Engineer: The target is the TonB family C-terminal domain from Enterobacterales.

Target sequence: MSGHQGWQSEVHQRIAKTKRYPRAALRYRSTGVSHIKVVLDSRGQVIAASLLNSSGTKILDKEALATISRAAPFPTPPETLLVDGRVEFIAPIVFDTTSI

Starting nanobody, numbered sequentially: QVQLVESGGGSVQAGGSLRLSCAASGTTSSILLRGWFRQAPGKEREGVAALLTVLGTTYYADSVKGRFTVSLDNAKNTVYLQMNSLKPEDTALYYCAAKSLWLSPRYVFDGYDYWGQGTQVTVSA

Co-folded model of the target and the binder:
């Protein structure tokens, strides 16, 4: 398993495990995808997270950012991905009621 | 599960044009990068073009810059590769691919999770 592909899979798994559907969003059956730009340090701690593209719903966007914060520390990034001790990535945070 | 199906391959004379299509289906809302790769006989598969869907940013191999254009039709969930000024060296089996995480331009052609079956492009001298 290459370090990049394995690490990417672990990041997705960490996000999925940490994500929670907000009660208010469930009540209104709001769905969508928030795209979050994340910067990690070499130990997987979140240095920065920002919303790049809205899901269309502020409640879901807030939960997406909260999910990233709660998911820290992320799996340790492979050294080859680090630039000045940091890695930046964009991840989709998917909210879909059909899987509830 | 994401399924990718290429179409639009064929034979063309040098200097000609072709447009490849890659339709995606399944759980596609998580896809961030849509890429095109190619493999000529006896050579390793190489990245050709990619599109970061959330930002619309495009990336190209040096060998195709200025001749190839990647684009996305969101309504059809279909990525296109417009190939102009084709050369015999462009002859290859072309694959579309997708992945759910963007890391940086350096890795834009690495770590793709979903692959199509490929469509043949043949360019005659």

Analyst: All structures and binding outcomes here are computational estimates, and none has been measured.

Engineer: The first trial changes G to R at position 111, in the binder's CDR3. Is that beneficial, detrimental or neutral?

Analyst: Detrimental, by prediction. Glycine only grazes target Q5 and Q8. Arginine rests against Q5, but hydrogen bonds from binder D113 to target Q5 and from the binder's S100 backbone to target H12 disappear. Its bulk may unsettle the loop.

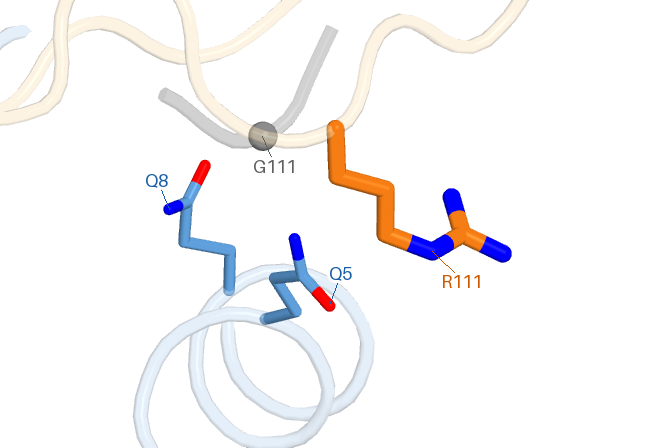
G to R at position 111 near target Q5 and Q8, with the old residue gray, the new orange and the target blue. These views use one predicted model apiece and draw its polar contacts as dashes; the text counts only contacts that most of the models share.

Engineer: Say whether L to Q at position 101, also in CDR3, raises binding.

Analyst: It doesn't; it lowers predicted binding. Leucine bridges the target's helix, at Q8 and H12, and its strand, at F89 and A91. Glutamine keeps only Q8, probably because an amide suits this partly hydrophobic site poorly.

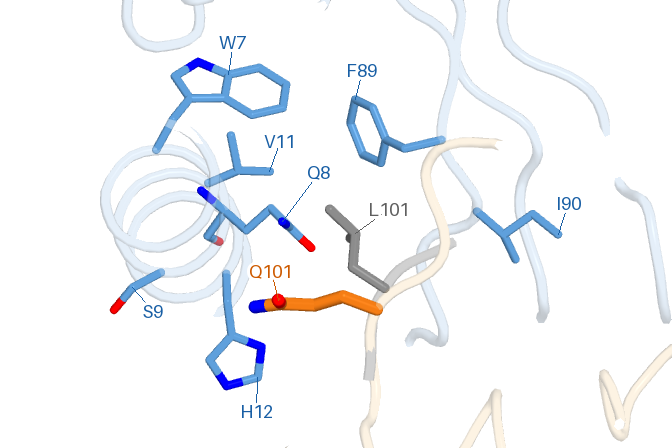
L to Q at position 101, with target Q8, H12 and F89.

Engineer: What does S to N at neighbouring position 100 do to the strength of the complex?

Analyst: Weakens it, in the model. The hydrogen bond to target H12 passes from backbone to side chain. Binder L101 loses H12 and binder L32 loses target A91 and P92, which may be the cost.

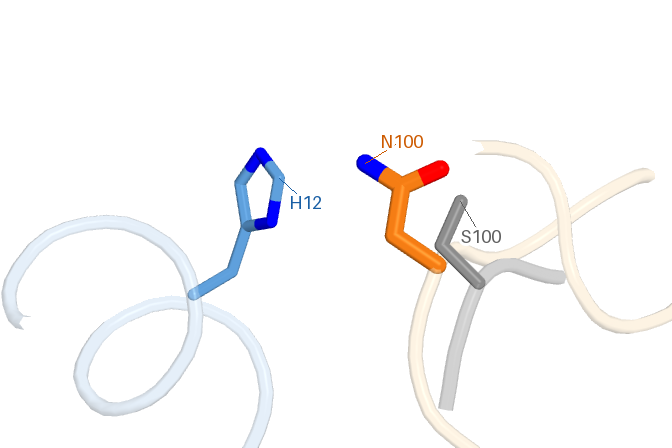
S to N at position 100, beside target H12.

Engineer: Choose a label for L to Q at position 103 with Y to H at position 112, both in CDR3.

Analyst: Detrimental, as computed. Binder Q103 hydrogen-bonds to target Q8 but gives up leucine's hydrophobic contact with target L81. Target Q5 gains a bond to the binder's H112 backbone and loses one to binder D113. Neither substitution can be blamed alone.

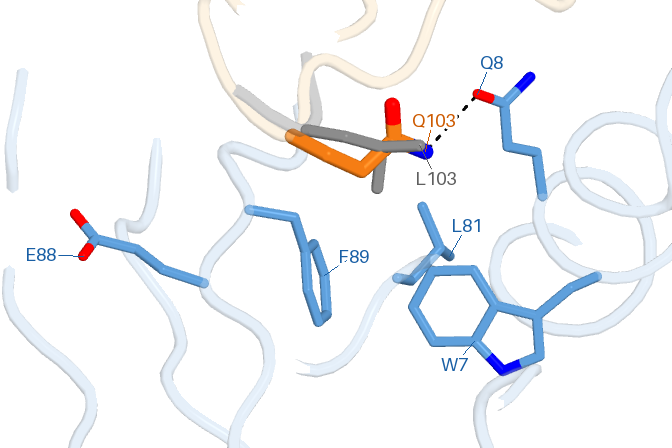
L to Q at position 103, with target Q8, L81 and F89.

Engineer: In CDR1, does S to T at position 29 with L to I at position 32 raise binding?

Analyst: It doesn't; predicted binding is flat. Threonine settles against target V33, which serine only brushes. Isoleucine keeps target H35 and I90 but loses A91 and P92. Gain and loss may cancel, and the parent sequence stays unchanged.

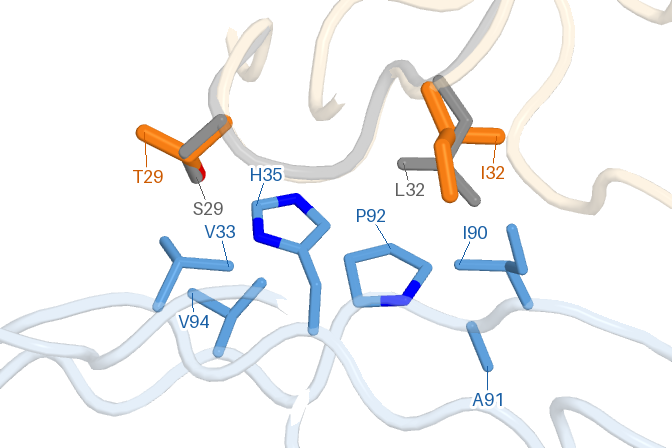
S to T at position 29 and L to I at position 32, with target V33, H35, I90 and P92.

Engineer: What does L to R at position 101 do to the complex?

Analyst: Weakens it greatly, by prediction. Arginine lies along target Q8, S9 and H12 but, like glutamine, loses F89 and A91. The binder's S100 and Y107 also lose hydrogen bonds. Reaching the strand appears to need a nonpolar side chain.

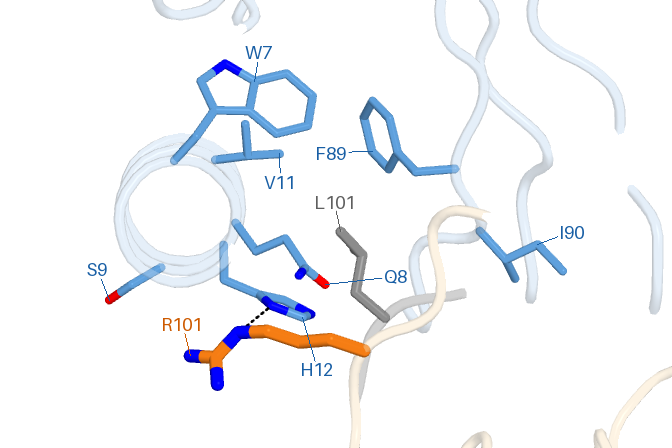
L to R at position 101, with target Q8, S9, H12 and F89.

Engineer: Which label fits S to T at position 100?

Analyst: Neutral, in the model. Threonine keeps the backbone hydrogen bond to target H12 and adds one from its side chain, while binder D113 loses its bond to target Q5. It is not carried forward.

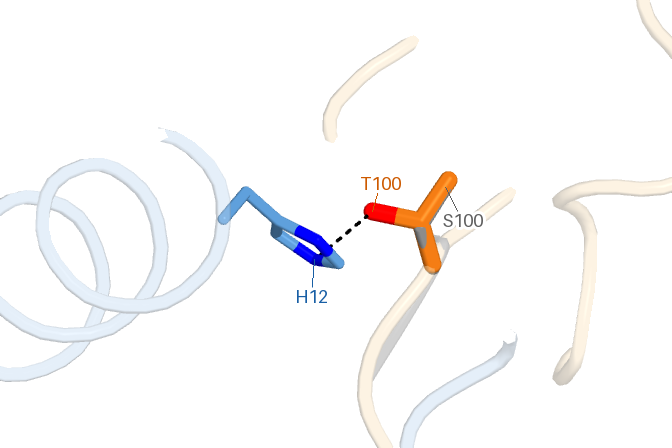
S to T at position 100, beside target H12.

Engineer: Say whether Y to H at position 107, in CDR3, raises binding.

Analyst: It doesn't; computed binding is level, so tyrosine stays. Histidine still sits against target H4 and L81 but lacks tyrosine's hydrogen bond to the target's T80 backbone. That suggests the ring matters more than the bond.

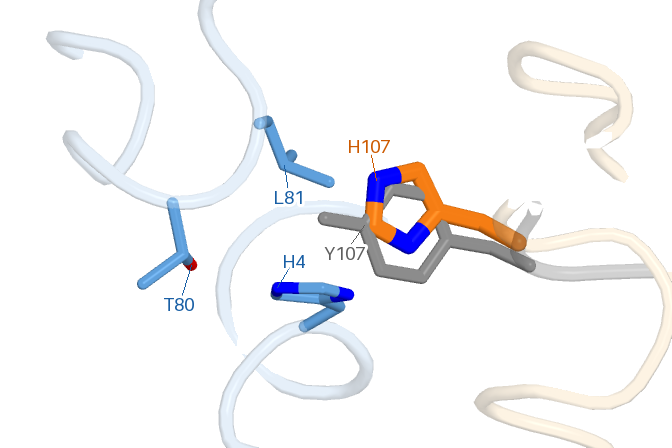
Y to H at position 107, with target H4, T80 and L81.

Engineer: What does Y to W at position 107 do to the complex?

Analyst: Strengthens it, by prediction, and W107 enters the parent sequence. Tryptophan also forgoes the bond to target T80, but its broader ring may cover target H4 and L81 better. Elsewhere, binder V54 picks up target L52.

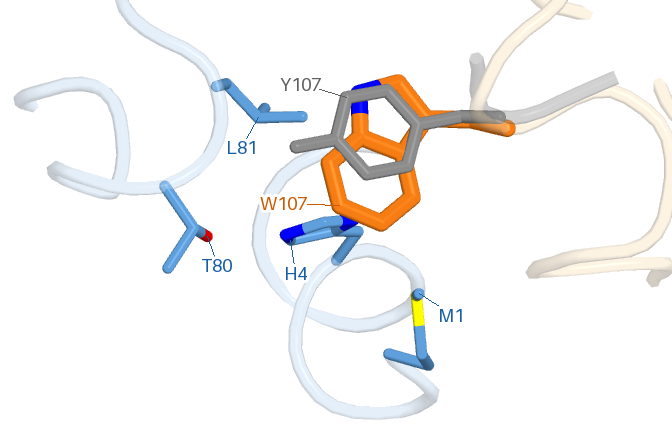
Y to W at position 107, with target M1, H4, T80 and L81.

Engineer: Is W to F at position 102, in CDR3, beneficial, detrimental or neutral?

Analyst: Beneficial, as modelled, so F102 joins W107 in the parent sequence. Both residues lean on target I90 and form a backbone-to-backbone hydrogen bond with it. These unchanged contacts don't explain the gain.

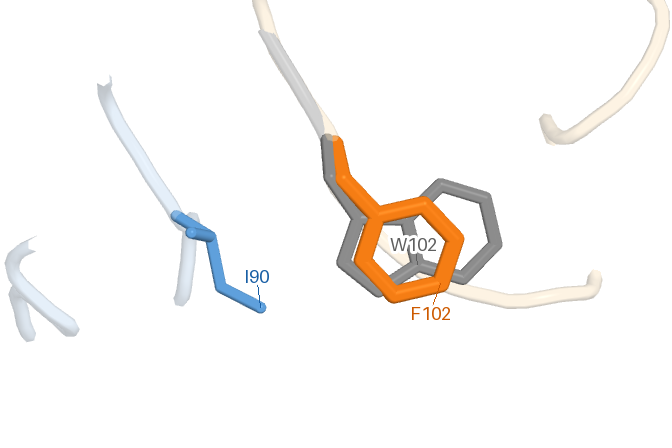
W to F at position 102, beside target I90.

Engineer: Does S to D at position 29 raise binding?

Analyst: It doesn't; predicted binding is about the same. Aspartate meets target V33 and V94 more closely than serine, but a carboxylate probably gains little against valines. The parent sequence keeps S29.

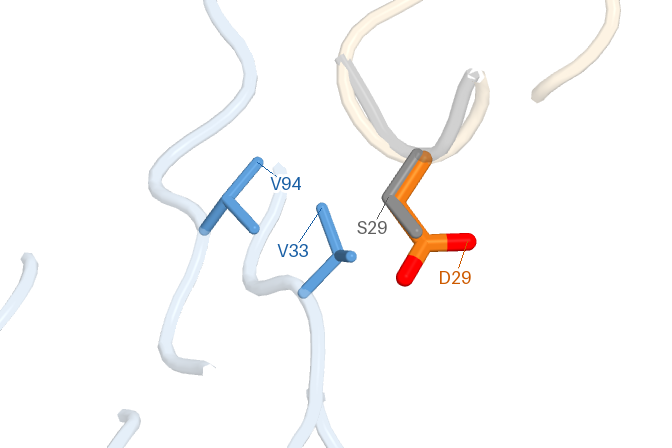
S to D at position 29, with target V33 and V94.

Engineer: How does F to L at position 102 affect the strength of the complex?

Analyst: It is predicted to weaken it sharply. Leucine preserves the backbone bond and side-chain contact with target I90, and CDR3 gains contacts on the target's helix. However, binder L32 loses target H35, A91 and P92. An aromatic ring here may help keep CDR1 seated.

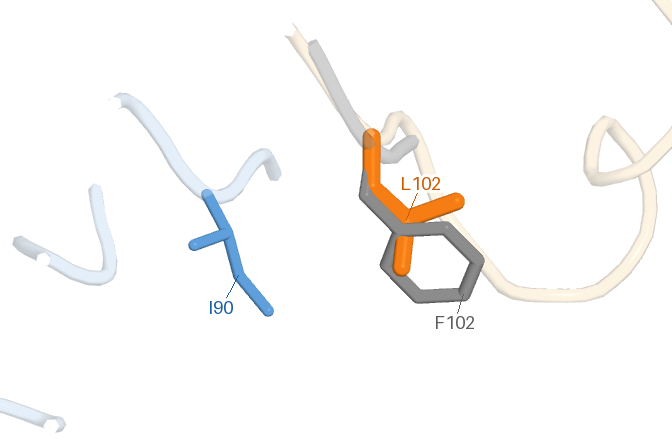
F to L at position 102, beside target I90.

Engineer: Choose a label for L to F at position 103.

Analyst: Detrimental, by prediction. In this parent sequence leucine contacts just target L81, whereas phenylalanine also reaches W7, Q8 and F89. The added contacts don't account for the decline, though the ring may be too bulky.

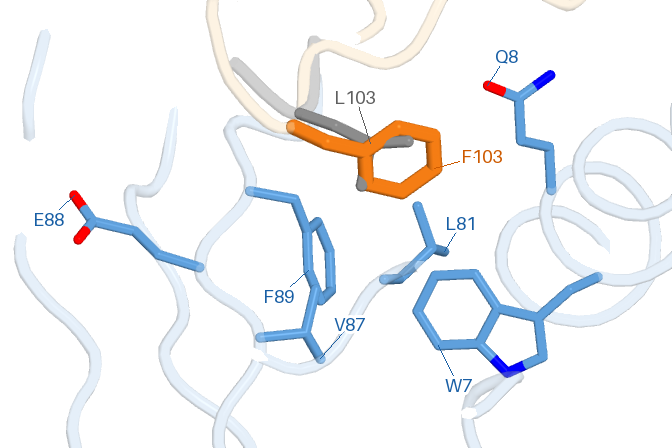
L to F at position 103, with target W7, Q8, L81 and F89.

Engineer: Say whether S to K at position 30, in CDR1, with L to D at position 101 raises binding.

Analyst: It doesn't; predicted binding falls steeply, and the binder cannot be placed reliably. Binder S30 only skims target P92 and V94, while L101 spans helix and strand. A charge beside target F89 is the likelier culprit, given the earlier trials at 101, but this pair doesn't isolate it.

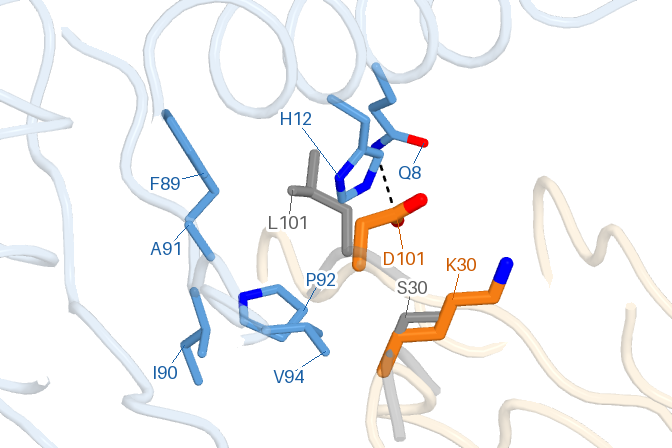
S to K at position 30 and L to D at position 101, with target H12, F89, P92 and V94.

Engineer: What does L to W at position 32 with G to S at position 111 do to the complex?

Analyst: Weakens it severely in the model, leaving no trustworthy arrangement. Binder L32 normally nestles among target H35, I90, A91 and P92, and binder G111 passes close to target S2, Q5 and Q8. Either larger replacement could crowd the interface.

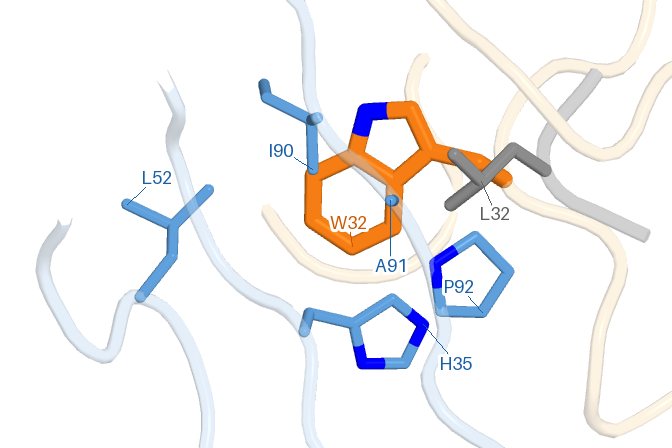
L to W at position 32, with target H35, I90, A91 and P92.

Engineer: Which label fits L to A at position 103?

Analyst: Detrimental, as computed. Alanine loses target L81 and makes no lasting contact, and the binder docks differently. With phenylalanine also worse, this site seems to prefer a medium-sized hydrophobic side chain.

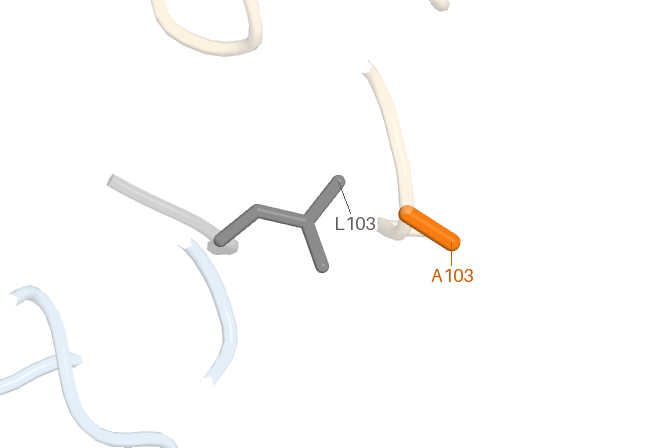
L to A at position 103, with the old binder laid onto the new pose.

Engineer: Does T to S at position 57, in CDR2, raise binding?

Analyst: It doesn't; expected binding is flat, plausibly because neither residue steadily touches the target. Binder D110 loses a hydrogen bond to target S2 at no evident cost. T57 stays.

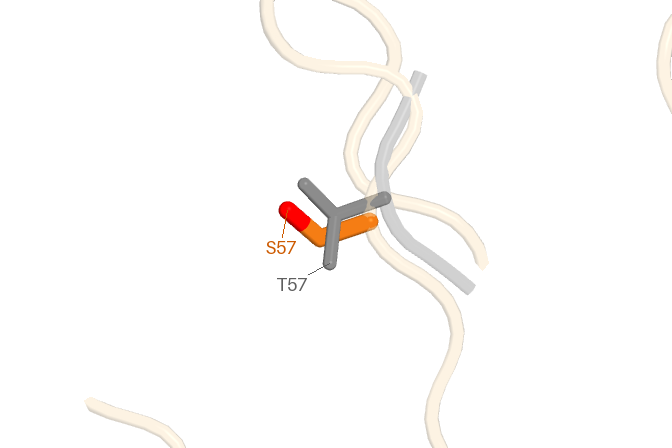
T to S at position 57, with no target residue near enough to draw.

Engineer: What does K to Q at position 99 with S to H at position 100, both in CDR3, do to the complex?

Analyst: Strengthens it, by prediction, and both enter the parent sequence. Position 99 still only brushes target Q8, and histidine rests on target H12 without serine's backbone bond. Binder L101 trades target H12 for V11 and binder L103 gains target F89, while binder V54 and L55 leave target L52. Better hydrophobic seating of CDR3 may explain the gain, but neither substitution can take sole credit.

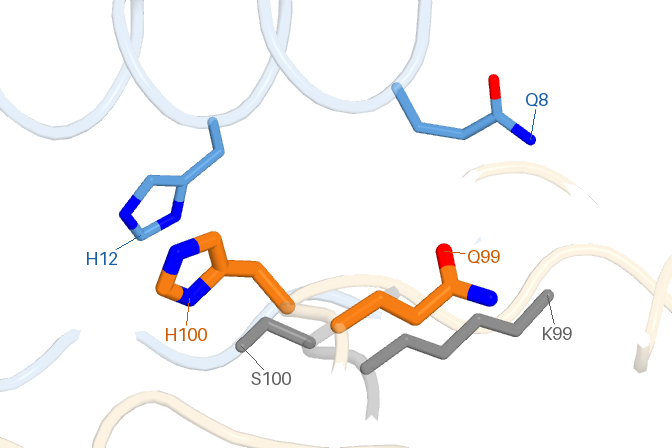
K to Q at position 99 and S to H at position 100, with target Q8 and H12.

Engineer: Which design is best overall?

Analyst: The one carrying Q99, H100, F102 and W107. It is predicted to bind far better than the start, with a confidently modelled interface.

Its sequence: QVQLVESGGGSVQAGGSLRLSCAASGTTSSILLRGWFRQAPGKEREGVAALLTVLGTTYYADSVKGRFTVSLDNAKNTVYLQMNSLKPEDTALYYCAAQHLFLSPRWVFDGYDYWGQGTQVTVSA

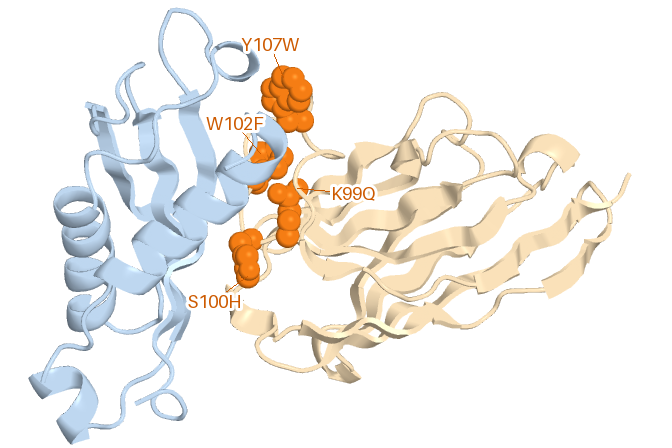
The final complex, with the target pale blue, the binder pale orange and the side chains that differ from the start as orange spheres.

Engineer: What does this target want from a binder?

Analyst: The predictions favor a largely hydrophobic CDR3 stretch linking the target's helix and strand. That means leucine at 101 against target Q8, V11, F89 and A91, and leucine at 103 against target Q8, L81 and F89. Position 102 pairs its backbone with target I90 and does best as phenylalanine, while 107 does best as tryptophan over target H4 and L81. Histidine at 100, against target H12, is favored together with glutamine at 99.

Around that core, binder L32 covers target H35, I90 and P92, binder V54 meets target H35 and N53, and binder D110 hydrogen-bonds to target H4.

The predictions disfavor polar or charged residues at 101, leucine at 102, a much larger or smaller residue at 103, asparagine at 100, arginine at 111, and tryptophan at 32 paired with serine at 111. They appear to reward side chains that fit more than extra contacts or hydrogen bonds.